# Side-chain replacements in a nanobody against an Aspergillus oxidoreductase

The starting design was a 115-residue nanobody (VHH) directed at an NADP-dependent oxidoreductase domain-containing protein from Aspergillus. Nothing was assayed: all structures and effects on binding are model predictions. Numbering is sequential along each chain and follows no antibody scheme.

Target sequence: MTSQKRPHIIFGTAAFGTGSPLAKIQDEETAAPIIATLQARNVTDVDTARAYPVGSPGAAERLLGELGVPTWANLSTKVNSWAPGTHTAERIQQSVAQSLEALKTDKVDIMYLHAPDRLTPFEETCRAMDAEYRKGKFARFGISNYTADEVEEIVSICEKHGFVKPSVYQGRYNPIIRSGETHLFPVLRRHGISFYAYRYELPL

Starting design: QVQLQESGGGLVQAGGSLRLSCAVSGIIAFIQYYYWYRQAPGKQRELVAIINSGGDTDYADSAKGRFTISRDNTKNTVYLQMDNLKPEDTAVYYCNADSDFGEYWGQGTQVTVSS

Structure prediction before any mutation:
Amino acid sequence: MTSQKRPHIIFGTAAFGTGSPLAKIQDEETAAPIIATLQARNVTDVDTARAYPVGSPGAAERLLGELGVPTWANLSTKVNSWAPGTHTAERIQQSVAQSLEALKTDKVDIMYLHAPDRLTPFEETCRAMDAEYRKGKFARFGISNYTADEVEEIVSICEKHGFVKPSVYQGRYNPIIRSGETHLFPVLRRHGISFYAYRYELPL
Amino acid sequence: QVQLQESGGGLVQAGGSLRLSCAVSGIIAFIQYYYWYRQAPGKQRELVAIINSGGDTDYADSAKGRFTISRDNTKNTVYLQMDNLKPEDTAVYYCNADSDFGEYWGQGTQVTVSS
Repeated sequence: MTSQKRPHIIFGTAAFGTGSPLAKIQDEETAAPIIATLQARNVTDVDTARAYPVGSPGAAERLLGELGVPTWANLSTKVNSWAPGTHTAERIQQSVAQSLEALKTDKVDIMYLHAPDRLTPFEETCRAMDAEYRKGKFARFGISNYTADEVEEIVSICEKHGFVKPSVYQGRYNPIIRSGETHLFPVLRRHGISFYAYRYELPL
Repeated sequence: QVQLQESGGGLVQAGGSLRLSCAVSGIIAFIQYYYWYRQAPGKQRELVAIINSGGDTDYADSAKGRFTISRDNTKNTVYLQMDNLKPEDTAVYYCNADSDFGEYWGQGTQVTVSS
């Protein structure tokens, strides 16, 4: 944690997926050199999702599991958020189980809500995430694609019920957004939520 | 899997206002940033405004104080309100979205500001 006030850079795997025609990195032969480069450069924070790649849910997670990435990386993934109703208690439990099976691991570092499901009450979603957290399925609760007001709402729900609070917000890093009228970062700072930046490419 | 369509361009006299709309469809929950860019004849495409999924905004110096980017999550639409327009604002304006799964561009809408 050498840059507490700057985005933490993570490697994203949205383009990975064995057998997916939409993925850029479709097999172990293509993926292995990239993974080896990450290891050689000490890039230990690797990010995936149930939804990666487009059109082949779980394929990115399966490829990373086959390559043994969870044995050396701080691996994070995201629950399925593709459609309304994906954040019900049953669907959260199912998504977490499917991710761990595909990754061939019992626990990940961060489990994210990938995007909001605004048709499922956030309290139900937060309760389900807390249940998986207490089972030891992940070390930290993360969120992505939520508005600043929704972050406040989630934190309020978690505080009210004693649920695990989100501690990471993932966004794509964009150096073009500078100072000015910002709503998200003050909310994140107020609640001690770290901003993690998603990138396809290794930083130089 | 994401489609962007701009509208609201046209001819306006200097000092006037226009509101551009960018209708967004497809799998949109994963879009992290929306942008407005513009490109005048013979010039490079330049950034005008940004809004992120958290609602934060920023602007190019040429747009500050006159232009406002906003979004309506219920209509899946991104707006650019342009006030006090000047002839130098004449350009094709493009909506652009950056998601977990890639980058998407609209076709552009022409804005012409007459003296």

In CDR1, Ile27 and Phe30 rested on target Trp82, while Gln32, Tyr33 and Tyr35 met the stretch around target Arg172 and Asn174. CDR2 ran from target Asn145 to Leu184. In CDR3, Asp98 formed a salt bridge with target Arg172, Asp100 hydrogen-bonded to target His114, and Phe101 lay against target Tyr52, Val54 and Trp82. Each variant was built from, and compared with, the best design so far, called the parent.

## A29V, Y35F, D56S and S99H

Set against the parent, this variant was predicted to bind less well. It could not be placed reliably on the target. The replacements removed the side chains' capacity for the parent's hydrogen bond from Tyr35 to target Asn174, shortened Asp56 beside target His183 and Leu184, and enlarged positions 29 and 99. Their effects could not be separated.

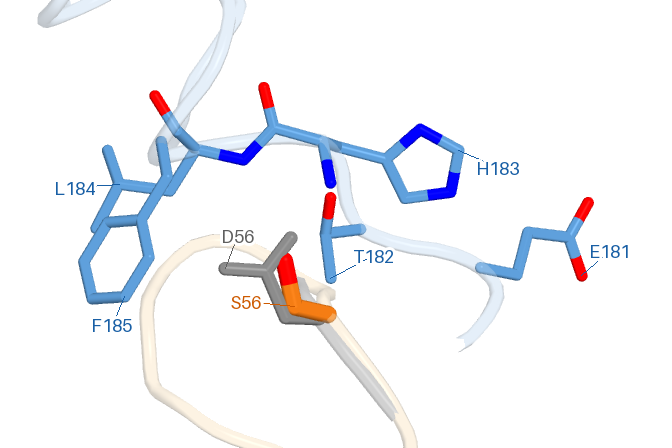
D56S overlaid on the parent's pose near target Thr182, His183 and Leu184, with the old side chain gray, the new one orange and target residues blue. In every panel, a dashed line is a polar contact in that particular model; some don't hold up in repeat predictions, and the text doesn't count them.

## F30L

With F30L in place, the binder plausibly bound worse, according to the model. Phe30 had nestled against target Trp82, His114 and Ala115, and no dependable pose emerged with leucine. Since leucine is also hydrophobic, the site probably favored the broad, flat surface of a phenyl ring.

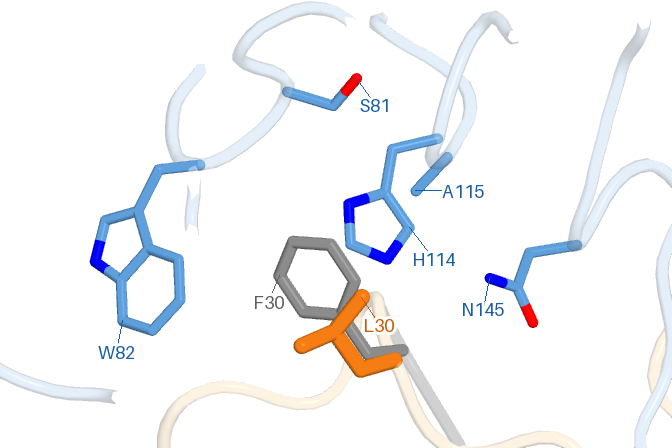
F30L overlaid on the parent's pose near target Trp82, His114 and Ala115.

## I50W and D56Y

This CDR2 variant looked like a weaker binder than the parent in the prediction. Its placement was uncertain. Ile50 had met target Ile176 and Ile177, and Asp56 had hydrogen-bonded to the backbone of target His183 and Leu184. Either large ring may have crowded the interface.

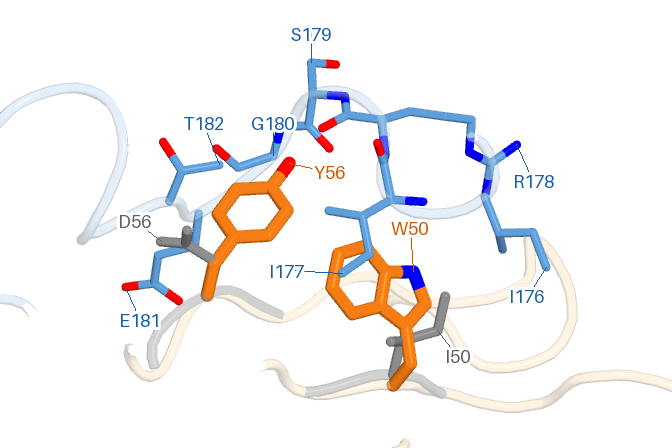
I50W and D56Y overlaid on the parent's pose along target Ile176 to Thr182.

## I27W, F30M, D58K and D98E

The computed binding of this variant was inferior to the parent's, and its pose was unresolved. Both CDR1 contacts with target Trp82 were altered, the charge at peripheral position 58 was reversed, and the acid paired with target Arg172 was lengthened. Loss of the Phe30 ring was a candidate cause, given F30L.

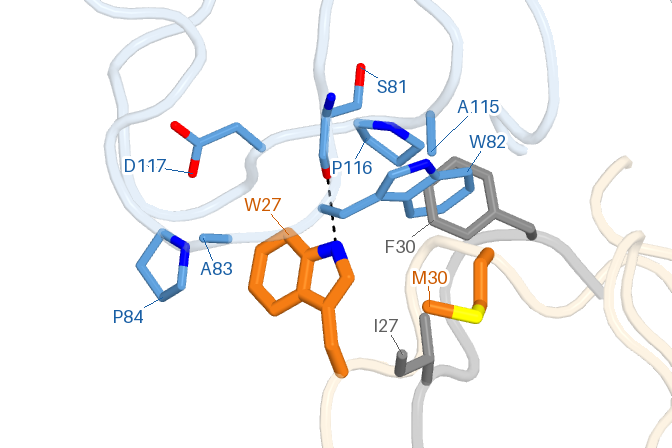
I27W and F30M near target Ser81, Trp82 and Ala115.

## D56I

With D56I alone, the binder was expected to bind worse. No reliable pose was found. A carboxylate can accept hydrogen bonds from backbone amides, as Asp56 appeared to do at target His183 and Leu184. An isoleucine side chain cannot, which may explain the result.

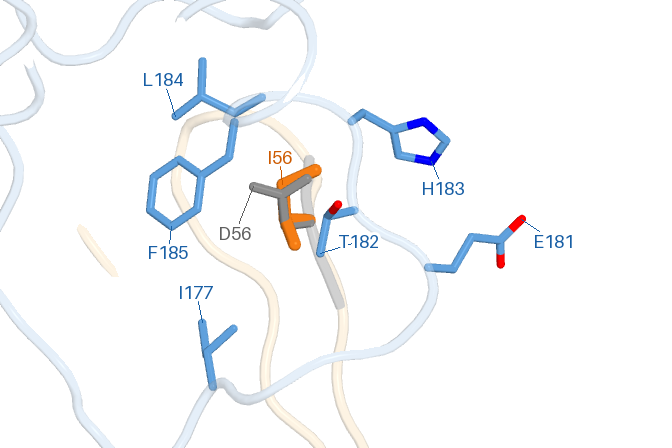
D56I overlaid on the parent's pose near target Thr182, His183 and Leu184.

## I27V and Y35G

This variant looked neither better nor worse than the parent in predicted binding, and the parent was retained. Val27 still touched target Trp82, whereas Gly35 gave up the hydrogen bond to target Asn174. That bond seemed dispensable, although a new one from binder Ser53 to target Asn145 may have compensated.

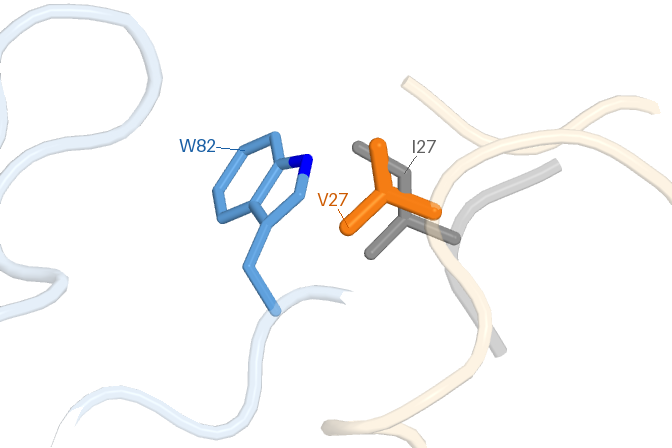
I27V beside target Trp82.

## D100L

Compared with the parent, D100L was predicted to weaken binding. The model settled on no trustworthy pose. Leucine is close to aspartate in shape but cannot keep its hydrogen bond to target His114, suggesting that polarity mattered at this CDR3 position.

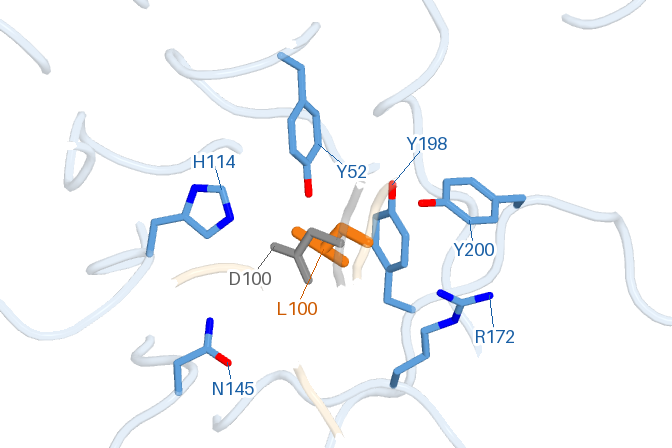
D100L overlaid on the parent's pose near target Tyr52, His114 and Tyr200.

## I27F and D56S

With I27F and D56S in place, modelled binding was worse. The complex was poorly defined. Phenylalanine added bulk where Ile27 had met target Trp82, and serine may have been too short to reproduce the backbone bonds of Asp56. Neither was tested alone.

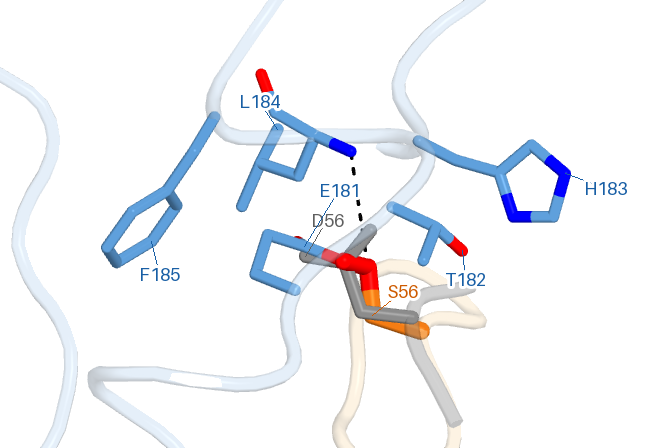
D56S near target Thr182, His183 and Leu184.

## Y35N and D100S

This variant appeared to be a poorer binder than the parent in the model, again without a reliable placement. Since glycine had been tolerated at position 35, the likelier cause was loss of the Asp100 carboxylate at target His114, though Asn35 could not be excluded.

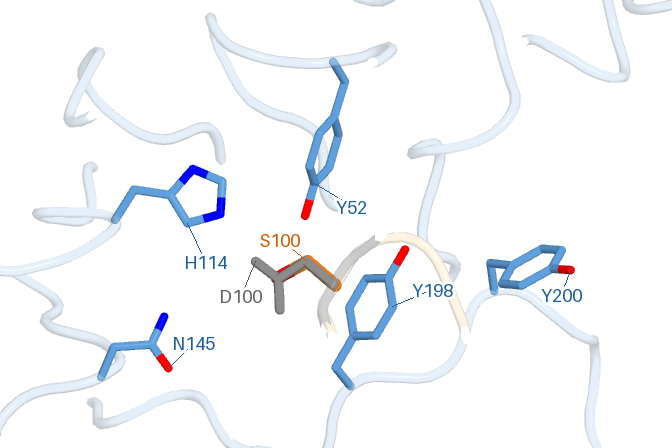
D100S near target Tyr52, His114 and Tyr198.

## I27M

Set against the parent, I27M was predicted to bind better, and it became the new parent. Met27 kept the contact with target Trp82, and its flexible, unbranched chain may have fitted the indole ring more closely. Elsewhere, binder Asp56 gained a hydrogen bond to target Thr182, and binder Phe101 reached target Ala51 and His114.

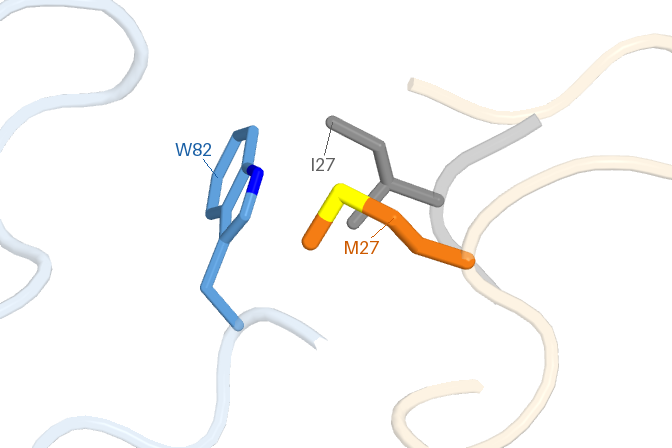
I27M beside target Trp82.

## Q32H and Y33Q

With these CDR1 replacements, the binder plausibly bound better in the prediction, and both were carried forward. His32 kept a hydrogen bond to target Asn145 that Gln32 made in the parent. Gln33 still touched target Arg172 but lacked the tyrosine's bonds to the Arg172 backbone and Glu181. These local changes did not explain the gain, although new hydrogen bonds joined binder Ser53 to target Asn145 and the backbones of binder Thr57 and target Glu181.

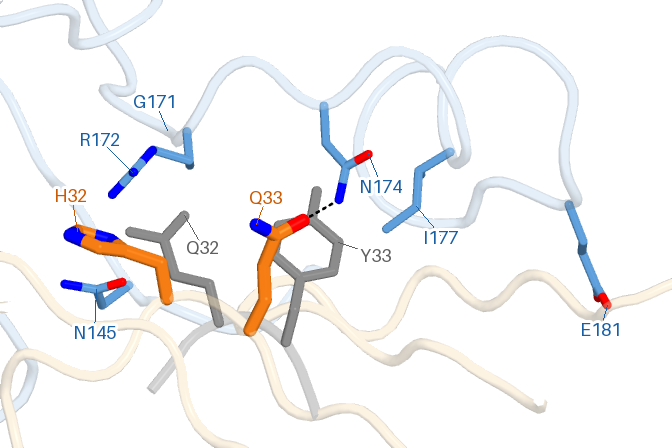
Q32H and Y33Q near target Asn145, Arg172 and Glu181.

## F30Y, G55F, D56I and D58S

This variant looked like a far weaker binder than the parent by computation. No credible pose was obtained. It repeated the unfavorable D56I, added a hydroxyl to the ring beside target Trp82, placed bulk near target His183, and shortened Asp58 beside target Ile177 and Gly180.

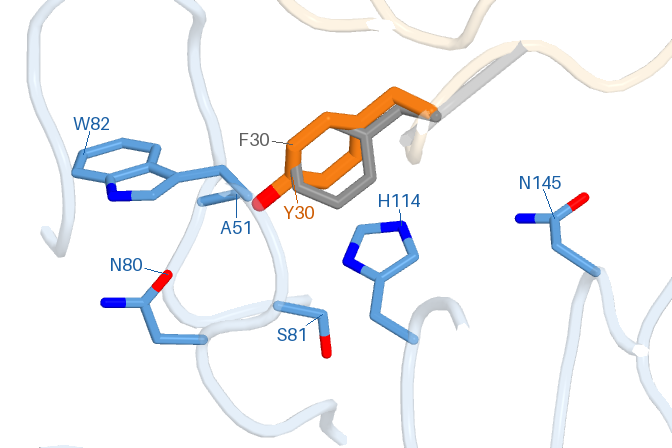
F30Y overlaid on the parent's pose near target Ser81, Trp82 and His114.

## H32Q, Q33Y, S53N and F101I

The predicted binding of this variant was superior to the parent's, and it became the new parent. Positions 32 and 33 reverted to their starting residues: Gln32 made only glancing contact, while Tyr33 lay against target Ile177 and hydrogen-bonded to Glu181. Asn53 bonded to the backbone of target Asn145 and reached Thr147. Ile101 kept target Val54 and exchanged Ala51, Tyr52 and Pro53 for Trp82.

Binder Asn52 also gained a bond to target Glu181, although binder Asp56 now sat close to that like charge. No single replacement could be credited.

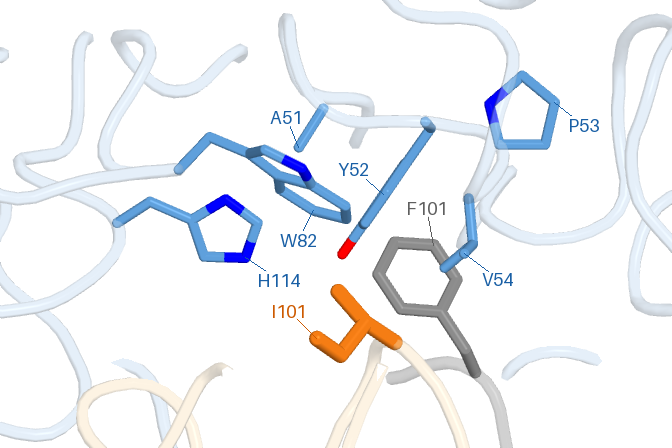
F101I near target Tyr52, Val54 and Trp82.

## A29S, Y33W, D58G and D98G

With these replacements, the binder was expected to bind far worse. Its position on the target was indeterminate. The glycines removed the side chains that formed the salt bridge to target Arg172 and a hydrogen bond to Ser179. Trp33 lacked the hydroxyl suited to target Glu181, and Ser29 made the contact with target Pro116 more polar. Any of these could have contributed.

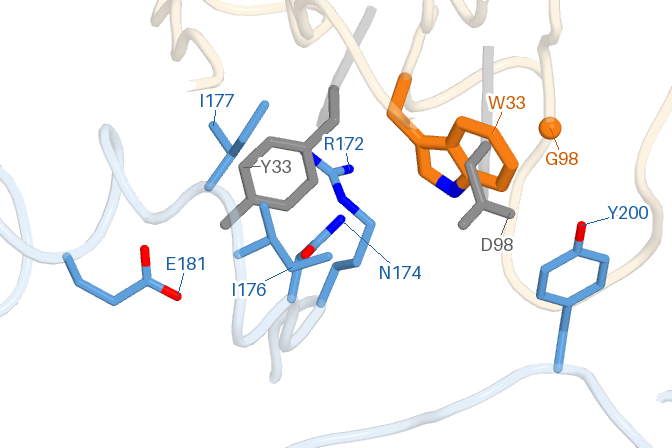
Y33W and D98G near target Arg172, Ile177 and Glu181.

## F30G and Y33F

This variant looked far weaker than the parent in modelled binding. Gly30 only grazed the site where Phe30 had met target Ser81, Trp82, His114 and Ala115. Phe33 kept hydrophobic contact with target Ile177 but lost the bond to Glu181. Because Gln33 had also lacked that bond in an improved variant, the missing Phe30 ring was the more probable cause.

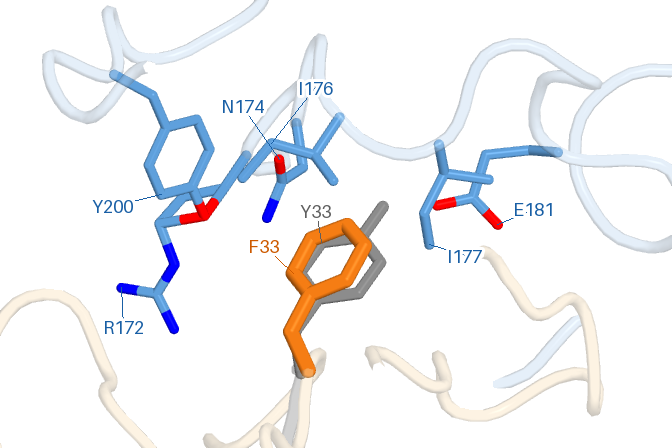
Y33F near target Arg172, Ile177 and Glu181.

## D100E and I101V

Set against the parent, this CDR3 variant was predicted to bind far less well. Glu100 retained the hydrogen bonds to target Tyr52 and His114 but lost contact with Tyr200. Val101 kept target Val54 but no longer reached Trp82. Binder Asn53 also lost its bond to the backbone of target Asn145. Small changes in side-chain length apparently mattered here, though the replacements were not separated.

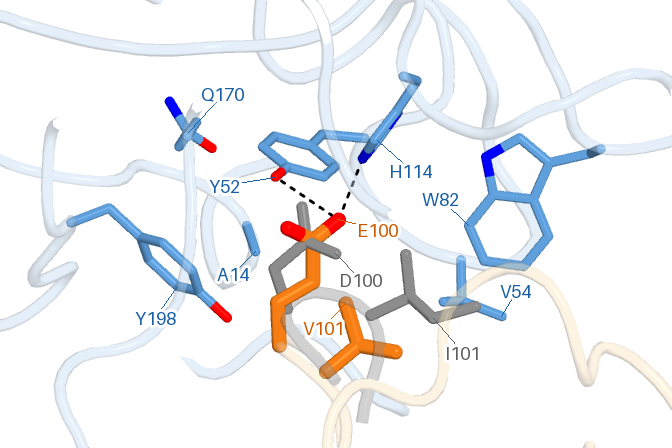
D100E and I101V near target Tyr52, Val54, Trp82 and His114.

## Final design and target preferences

The best design came from the H32Q, Q33Y, S53N and F101I variant and differed from the start by I27M, S53N and F101I. It was predicted to bind far better than the starting design, with a confidently modelled interface.

Final design: QVQLQESGGGLVQAGGSLRLSCAVSGMIAFIQYYYWYRQAPGKQRELVAIINNGGDTDYADSAKGRFTISRDNTKNTVYLQMDNLKPEDTAVYYCNADSDIGEYWGQGTQVTVSS

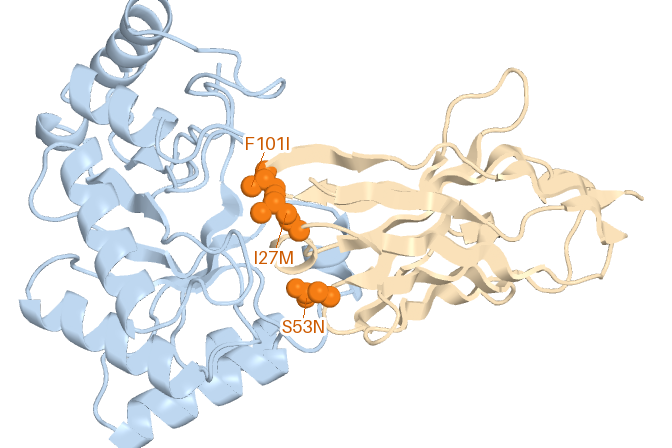
The final complex, with the target pale blue, the binder pale orange and side chains that differ from the start as orange spheres.

The predictions favored hydrophobic coverage of target Trp82 by a flexible methionine at binder position 27 and a phenyl ring at 30, accompanied by isoleucine at 101. They also favored aspartate at 56, against the backbone around target His183, and at 100, among target Tyr52, His114 and Tyr200. Single replacements supported the choices at 27, 30, 56 and 100. The support for Ile101, for Asn53 at target Asn145 and for Asp98 at target Arg172 came only from combined changes.

Positions 32, 33 and 35 appeared more permissive. The predictions argued against shrinking Phe30 or substituting Asp56 or Asp100, and every variant that introduced an aromatic ring at 27, 50 or 55 also fared worse, though always alongside other replacements.